Researcher: The starting design is a 70-residue minibinder: MSREEAIEEAKELWRLQKEFFRKNFAGTEESINAVFDAEDEPEFVEFAAGHYERGDEPELYRFFKESVRQ

Its target is bacterial 30S ribosomal protein S23: MIPLNELVVYKTAMEIGEVAWKLTEEWTQFQRDTLGKQIVRAADSIALNIAEGYGRFSYKENKQFCYYSRGSAFETFSGLNKAYDRKLISEENYVSLKVKFEQFFKLLNAYIKSIGNGGT

Computed backbone of the complex, before any changes:
């Protein structure tokens, strides 16, 4: 069994959390207390939900936490869109984030399909 | 809500996820279907419908509706 911290989808989720945190460090206090807090909370939940499901005996419960993780990723990116529209994220960073999130969604889907098929 | 209504909401949630993905990422139909494979929809719908039946899952539902409408 692959250790959680070596699972590629989990590592990618952790990277998203760190990028989100780093982006908000440069914001004003008001921006961090409102939009930033929401983004970071959602971003950290991406990996947290994967970790929660990974520890479950039930394949069904594991998949359910993966669905929660996917929801958190959508919430995170929606917040990042707001931040981008408000000029809080550079075009360069926004494009990089889109690539990272697309990669994450594909990895998460592959992980979900592997649950219960001997590859988790 | 009724089980039938909950299933309808869950199917709409599945559709909204695909629309959000299409709107925000490089969205060929192949790429969208690689993430939202049609054969996986029934299990997701069962999961989401169960939540709608037992109580609202406001963040997941409201988030998708608000995000796609904008």
């Amino acid at each position: 069994m692959i250790p959680l911290n070596e699972l590629v989808v989990y590592k990618t989720a952790m990277e998203i959390g760190e990028v989100a945190w780093k982006l908000t460090e440069e914001w004003t206090q008001f921006q961090r207390d409102t939009l930033g807090k929401q983004i970071v909370r959602a971003a950290d939940s991406i990996a947290l939900n994967i970790a929660e499901g990974y520890g479950r005996f039930s394949y069904k419960e594991n998949k359910q936490f993966c669905y929660y993780s996917r929801g958190s990723a959508f919430e995170t990116f929606s917040g990042l869109n707001k931040a981008y529209d408000r000029k809080l994220i550079s075009e360069e960073n926004y494009v990089s984030l889109k690539v990272k999130f697309e990669q994450f969604f594909k990895l998460l889907n592959a992980y979900i399909k592997s649950i219960g098929n001997g590859g988790t | 809500m009724s089980r039938e209504e909950a299933i309808e909401e869950a199917k709409e949630l599945w559709r909204l996820q695909k629309e959000f993905f299409r709107k925000n990422f490089a969205g060929t139909e192949e790429s969208i279907n690689a993430v939202f494979d049609a054969e996986d929809e029934p299990e997701f719908v069962e999961f989401a419908a169960g939540h709608y039946e037992r109580g609202d899952e406001p963040e997941l539902y409201r988030f998708f509706k608000e995000s796609v409408r904008q």

How does the binder sit?

Modeller: Every pose and outcome here is a computed prediction, not a laboratory measurement. The binder lies across target helices. Its helices 1 and 2 cover an aromatic patch of target Phe74, Phe77, Phe101 and Phe105. Helix 3 meets target Tyr67, Tyr68 and nearby lysines, while helix 4 lies along target Gly71 to Ser78.

Researcher: The first trial changes binder phenylalanine 25 to arginine and glutamate 43 to aspartate. Phe25, in helix 1, nestles among target Phe77, Lys98, Phe101, Glu102 and Phe105; Glu43, in helix 3, pairs with target Lys63. Good or bad news?

Modeller: Bad: predicted binding suffers greatly. Asp43 keeps the salt bridge, but Arg25 only grazes target Lys98. Losing hydrophobic packing is the likelier cause.

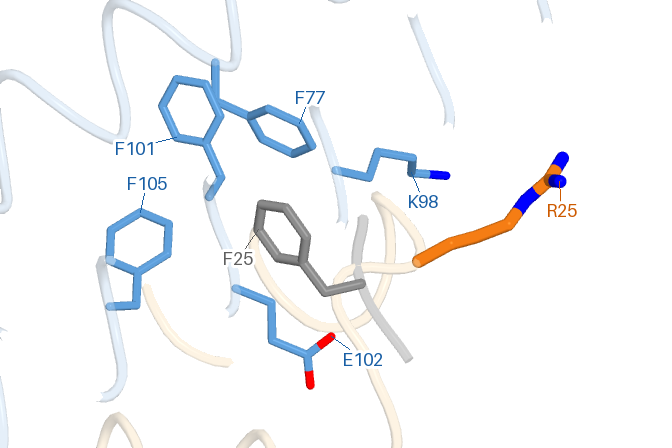
Phenylalanine 25 (gray) to arginine (orange), with target Phe77, Phe101 and Phe105 (blue). Here and below, any dashes link polar atoms that lie close in one sampled model; only those that persist from model to model count as bonds in the text.

Researcher: Take glutamine 17 to valine and asparagine 24 to tyrosine, in helix 1. The originals hydrogen-bond to target Arg70 and Asn81, respectively. Better, worse or a tie?

Modeller: Worse, as modelled. Val17 touches target Phe74, and Tyr24 touches target Phe77 and Asn81, but both hydrogen bonds disappear. Packing apparently fails to replace them.

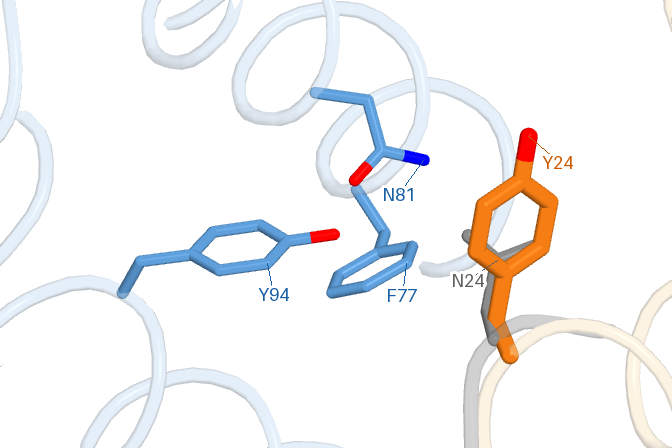
Asparagine 24 to tyrosine, with target Phe77, Asn81 and Tyr94.

Researcher: Now phenylalanine 25 to arginine, at the aromatic patch, comes with glutamate 46 to aspartate. Glu46, in helix 3, brushes target Lys60. Keep, cut or indifferent?

Modeller: Cut; predicted binding worsens sharply, and the binder cannot be placed reliably. Both Arg25 variants fare badly, suggesting that charge suits this patch poorly.

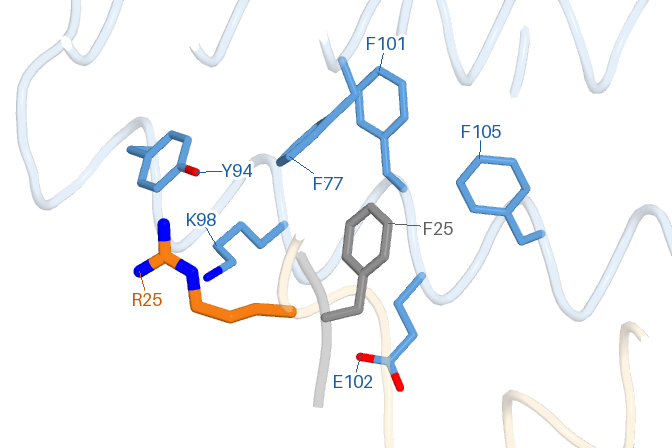
Phenylalanine 25 to arginine, overlaid on the earlier pose, with target Phe77, Phe101 and Phe105.

Researcher: Binder Phe20, in helix 1, contacts target Phe74, Phe77 and Ser78; Val35, in helix 2, contacts target Phe105 and Lys106. Do phenylalanine 20 to asparagine and valine 35 to leucine push affinity up or down?

Modeller: Down, in the prediction. Leu35 retains target Phe105 and adds Asn109 and a backbone hydrogen bond to Arg70. Asn20 reaches only target Phe74, so the missing ring probably matters.

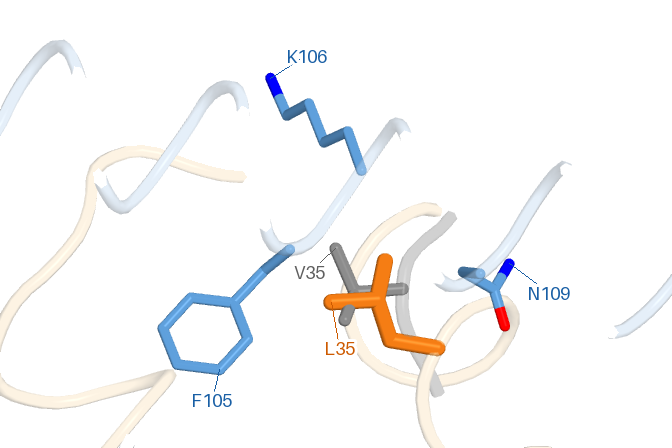
Valine 35 to leucine, with target Phe105, Lys106 and Asn109.

Researcher: Up, down or flat for phenylalanine 25 to lysine with valine 35 to tyrosine? Both originals lean on target Phe105.

Modeller: Predicted binding goes far down, with no dependable pose. A charge in the aromatic patch or crowding beside it could be responsible.

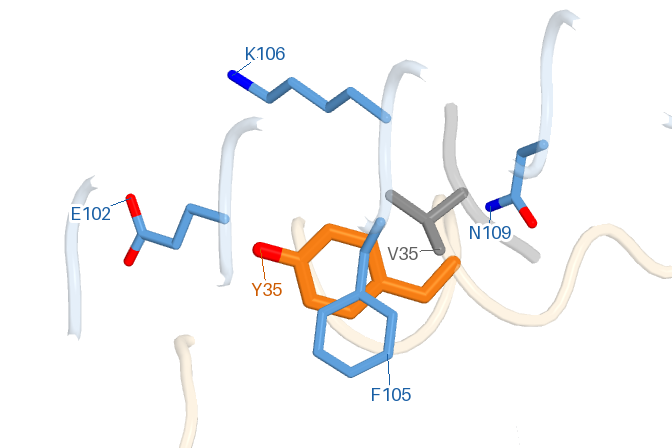
Valine 35 to tyrosine, with target Phe105, Lys106 and Asn109.

Researcher: Next, aspartate 40 to tryptophan and glutamate 59 to tryptophan. Asp40, in helix 3, pairs with target Lys113; Glu59, in helix 4, has no stable partner. Good or bad news?

Modeller: Bad: modelled binding suffers. Trp40 rests against target Lys113 and Trp59 against target Tyr68, which seemingly does not repay the lost salt bridge.

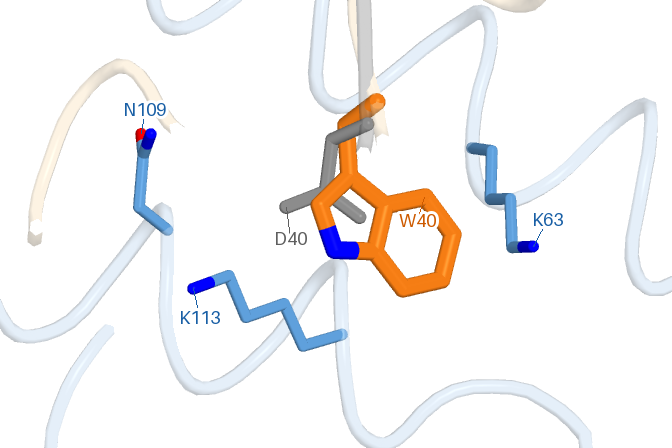
Aspartate 40 to tryptophan, with target Lys63, Asn109 and Lys113.

Researcher: Better, worse or a tie for asparagine 24 to tyrosine with glutamate 39 to tyrosine? Asn24 bonds to target Asn81; loop residue Glu39 skims target Lys113.

Modeller: Worse, by prediction. Tyr39 finds no lasting contact, and Tyr24 again trades the Asn81 hydrogen bond for packing, the probable cost.

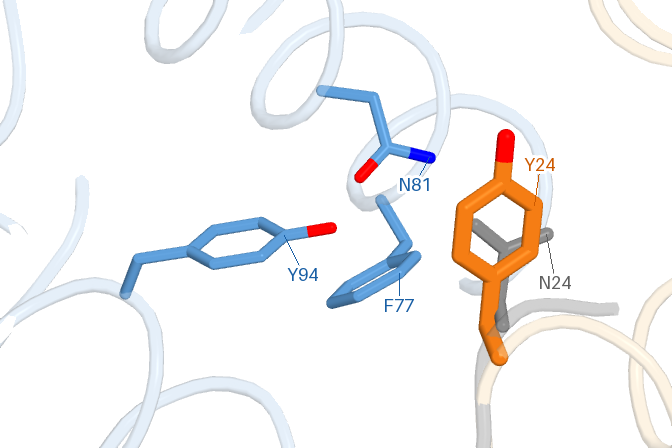
Asparagine 24 to tyrosine, with target Phe77, Asn81 and Tyr94.

Researcher: Consider phenylalanine 25 to isoleucine and glutamate 39 to aspartate. Phe25 occupies the aromatic patch, and Glu39 skims target Lys113. Keep, cut or indifferent?

Modeller: Keep; predicted binding improves, and both mutations enter the baseline. Ile25 fits against target Phe77, Phe101, Glu102 and Phe105, while Asp39 has no regular partner. Binder Gly27 and Ser31 now reach target Glu102, though Gln17 loses its bond to target Arg70. A smaller hydrophobic side chain may let the neighbouring loop settle closer, but neither mutation is tested alone.

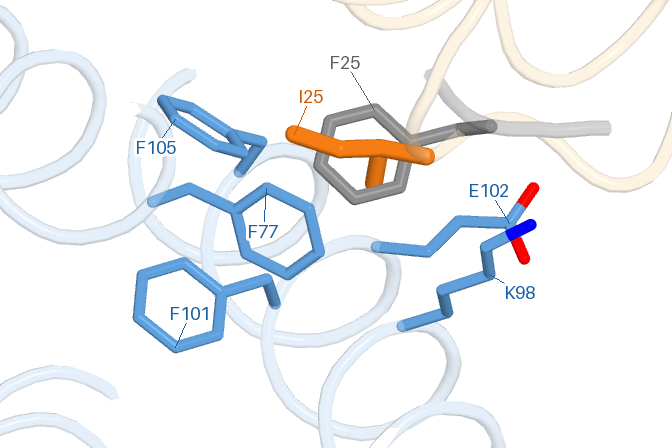
Phenylalanine 25 to isoleucine, with target Phe77, Phe101, Glu102 and Phe105.

Researcher: Which way do glutamine 17 to isoleucine and phenylalanine 21 to tryptophan push affinity? Both helix 1 originals touch target Phe74; Phe21 also meets target Glu102 and Phe105.

Modeller: Far down, as computed. No trustworthy pose emerges, so crowding by tryptophan is only a guess.

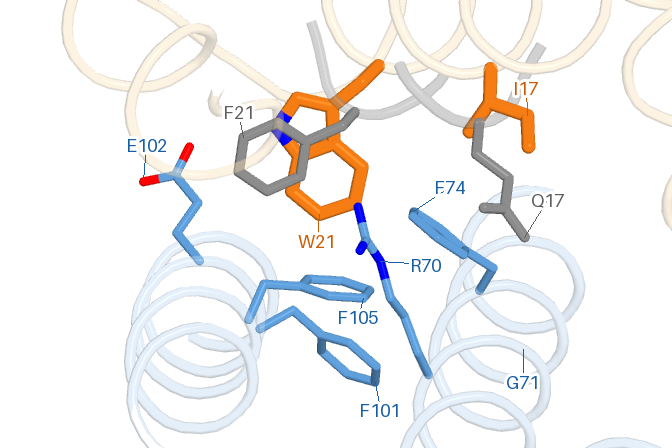
Phenylalanine 21 to tryptophan and glutamine 17 to isoleucine, with target Arg70, Phe74 and Phe105.

Researcher: Now phenylalanine 36 to glutamate and leucine 60 to glutamine. Phe36, in helix 2, lies against target Arg70 and Phe74; Leu60, in helix 4, against target Gly71. Up, down or flat?

Modeller: Up in predicted binding, and both join the baseline. Glu36 holds no contact, but Gln60 hydrogen-bonds to the target's Tyr68 backbone and touches its Gly71, Ser72 and Glu75. An amide plausibly suits this partly polar surface, though credit cannot be separated. Binder Trp14 also gains target Arg70, and binder Glu30 pairs with target Lys106.

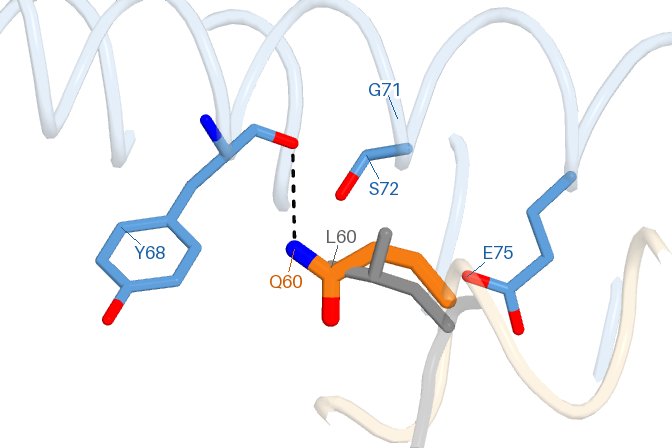
Leucine 60 to glutamine, with target Tyr68, Gly71, Ser72 and Glu75.

Researcher: Is glutamine 17 to isoleucine with proline 58 to isoleucine good or bad news? Gln17 touches target Phe74, and loop residue Pro58 touches target Tyr68.

Modeller: Bad: expected binding suffers greatly. Both contacts survive, but binder Gln60 loses its hydrogen bond. Proline's rigidity may help position it.

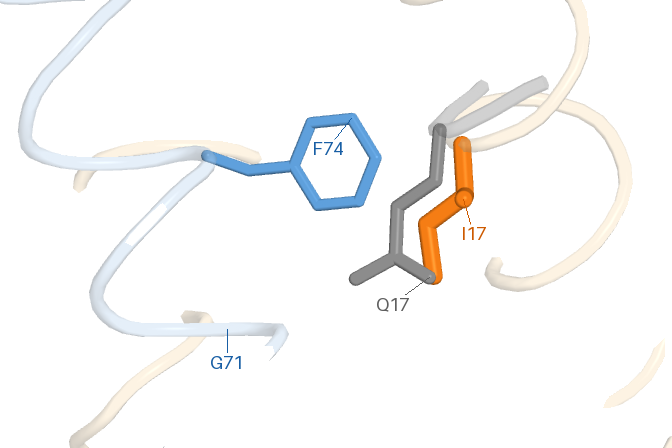
Glutamine 17 to isoleucine, with target Gly71 and Phe74.

Researcher: Take serine 31 to glutamate and aspartate 40 to glycine. Ser31, in helix 2, hydrogen-bonds to target Glu102. Asp40 now pairs with target Arg70 and touches target Tyr67 and Ile112. Better, worse or a tie?

Modeller: Worse, as predicted. Glu31 brings negative charge beside target Glu102, and Gly40 loses those contacts. Repulsion and the missing salt bridge may both contribute.

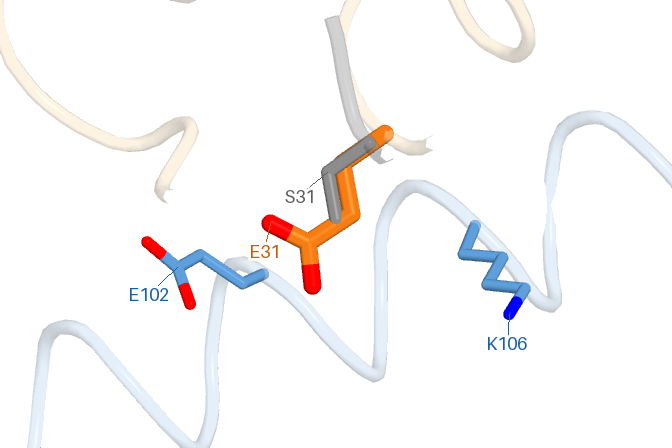
Serine 31 to glutamate, with target Glu102 and Lys106.

Researcher: Your call on alanine 26 to leucine and phenylalanine 44 to valine? Loop residue Ala26 grazes target Glu102; Phe44, in helix 3, meets target Tyr67.

Modeller: Cut; modelled binding worsens sharply. Leu26 has no stable partner. Val44 still touches target Tyr67, but binder Tyr61 loses its bond to that residue's backbone. The larger ring may brace this region.

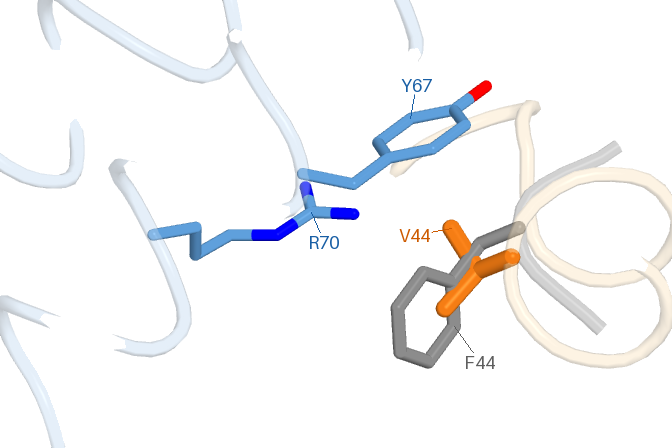
Phenylalanine 44 to valine, with target Tyr67 and Arg70.

Researcher: Do asparagine 24 to tryptophan and proline 58 to tryptophan raise or lower affinity? Asn24 bonds to target Asn81; Pro58 rests on target Tyr68.

Modeller: They lower predicted affinity greatly. Trp24 touches target Phe77 and Asn81 and makes a backbone bond to Lys98, but the Asn81 hydrogen bond goes, and Trp58 leaves Tyr68. Either loss could matter.

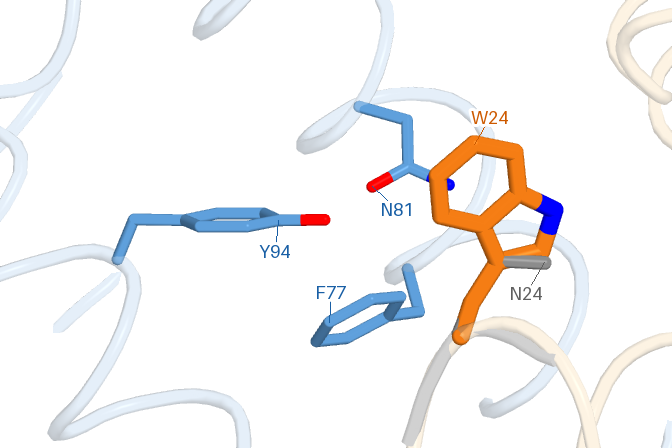
Asparagine 24 to tryptophan, with target Phe77, Asn81 and Tyr94.

Researcher: In helix 3, Glu43 pairs with target Lys63, and Phe47 covers target Gln64, Tyr67 and Tyr68. Up, down or flat for glutamate 43 to arginine with phenylalanine 47 to histidine?

Modeller: About flat in the prediction, so the baseline stays. His47 keeps the ring's contacts, while Arg43 puts like charge near target Lys63. That salt bridge appears dispensable.

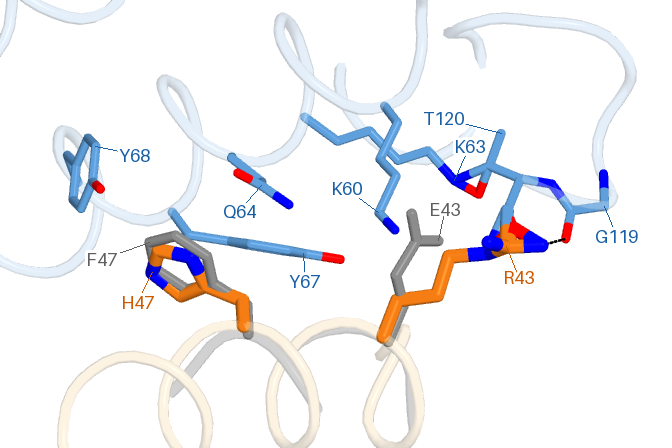
Phenylalanine 47 to histidine and glutamate 43 to arginine, with target Lys63, Gln64, Tyr67 and Tyr68.

Researcher: Next are phenylalanine 21 to methionine and isoleucine 25 to tyrosine. Both originals press into the aromatic patch, sharing target Phe105. Good or bad news?

Modeller: Bad: computed binding falls steeply. Met21 retains target Phe74 and Phe105, but Tyr25 leaves target Phe101 and Phe105 and bonds to the backbone of Lys98 and Glu102. Its longer, polar-tipped side chain probably fits poorly.

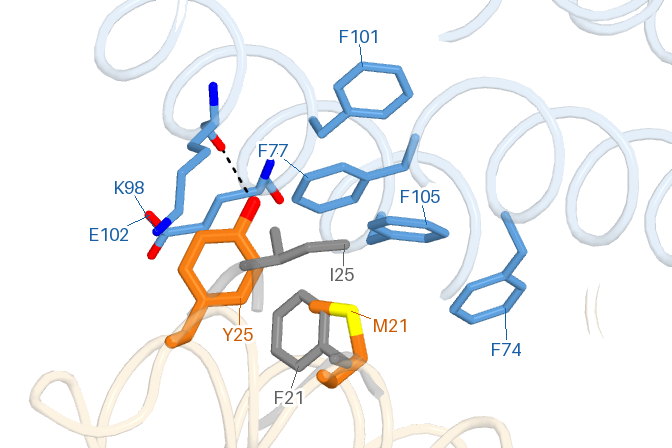
Isoleucine 25 to tyrosine and phenylalanine 21 to methionine, the old binder overlaid on the new pose, with target Phe74, Phe77, Phe101 and Phe105.

Researcher: Better, worse or a tie for valine 35 to glutamate with glutamate 59 to lysine? Val35 touches target Phe105; Glu59 has no regular partner.

Modeller: Far worse, as modelled. Glu35 exchanges Phe105 for a hydrogen bond to target Asn109, and Lys59 stays unengaged. Uncovering the aromatic ring is the likelier cost.

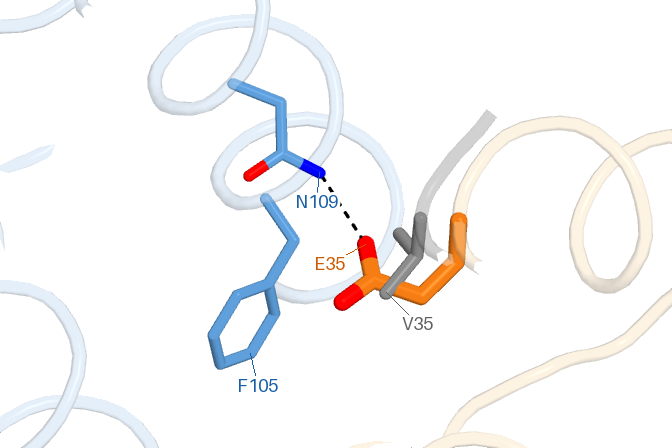
Valine 35 to glutamate, with target Phe105 and Asn109.

Researcher: Keep, cut or indifferent on glutamate 30 to tyrosine and proline 58 to aspartate? Glu30, in helix 2, pairs with target Lys106; Pro58 meets target Tyr68.

Modeller: Cut; predicted binding worsens greatly. Each replacement only brushes the old partner, so the lost salt bridge and packing probably both hurt.

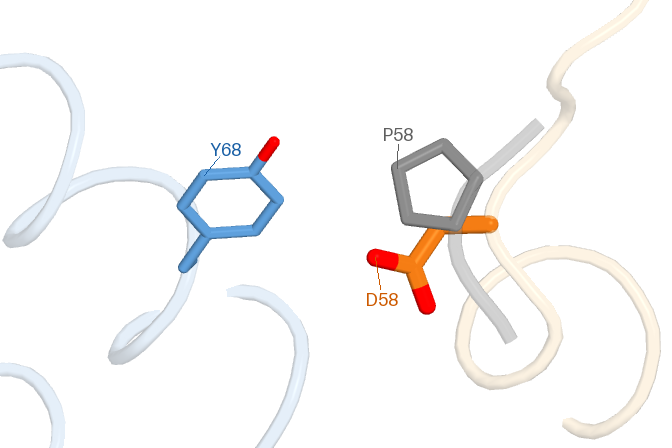
Proline 58 to aspartate, with target Tyr68.

Researcher: Which way does affinity go with phenylalanine 21 to glycine and isoleucine 25 to serine? Together the originals cover target Phe74, Phe77, Phe101, Glu102 and Phe105.

Modeller: Down, by prediction. Gly21 loses contact, and Ser25 makes only a backbone hydrogen bond to target Lys98. Lost packing is the likely cause, though the contacts don't explain why this costs less than methionine and tyrosine do.

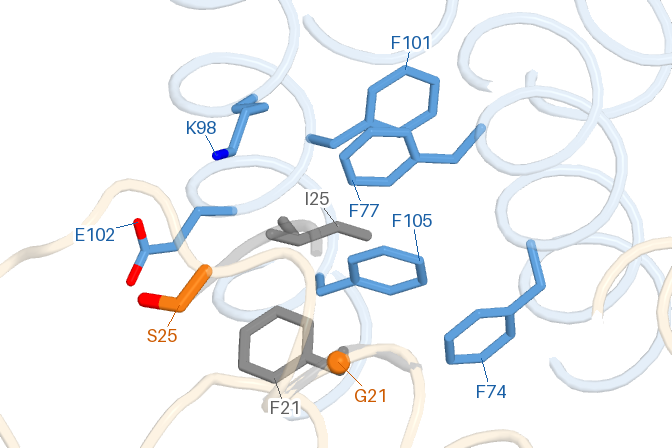
Isoleucine 25 to serine and phenylalanine 21 to glycine, with target Phe74, Phe77, Phe101 and Phe105.

Researcher: Which design is best overall?

Modeller: The baseline carrying Ile25, Glu36, Asp39 and Gln60, predicted to bind far better than the start: MSREEAIEEAKELWRLQKEFFRKNIAGTEESINAVEDADDEPEFVEFAAGHYERGDEPEQYRFFKESVRQ

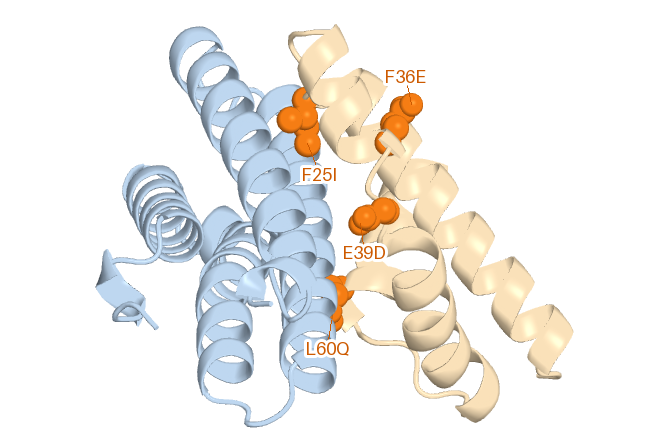
The final complex, with the target pale blue, the binder pale orange and side chains that differ from the start as orange spheres.

Researcher: What does this target want from a binder?

Modeller: The mutations come in pairs, so individual preferences are inferences. The predictions favor hydrophobic cover for the target's aromatic patch, from binder Phe20, Phe21, Val35 and a compact Ile25. Around target Tyr67 and Tyr68, they favor binder Phe44, Pro58 and a ring at 47, with Gln60 bonding to the target backbone.

They also favor matched polar partners: binder Asn24 with target Asn81, Ser31 with target Glu102, Glu30 with target Lys106, and Asp40 with a basic target residue. They disfavor charge at binder positions 25 and 35, tyrosine or serine at 25, bulky rings at 24, an acid facing target Glu102, and replacing Pro58.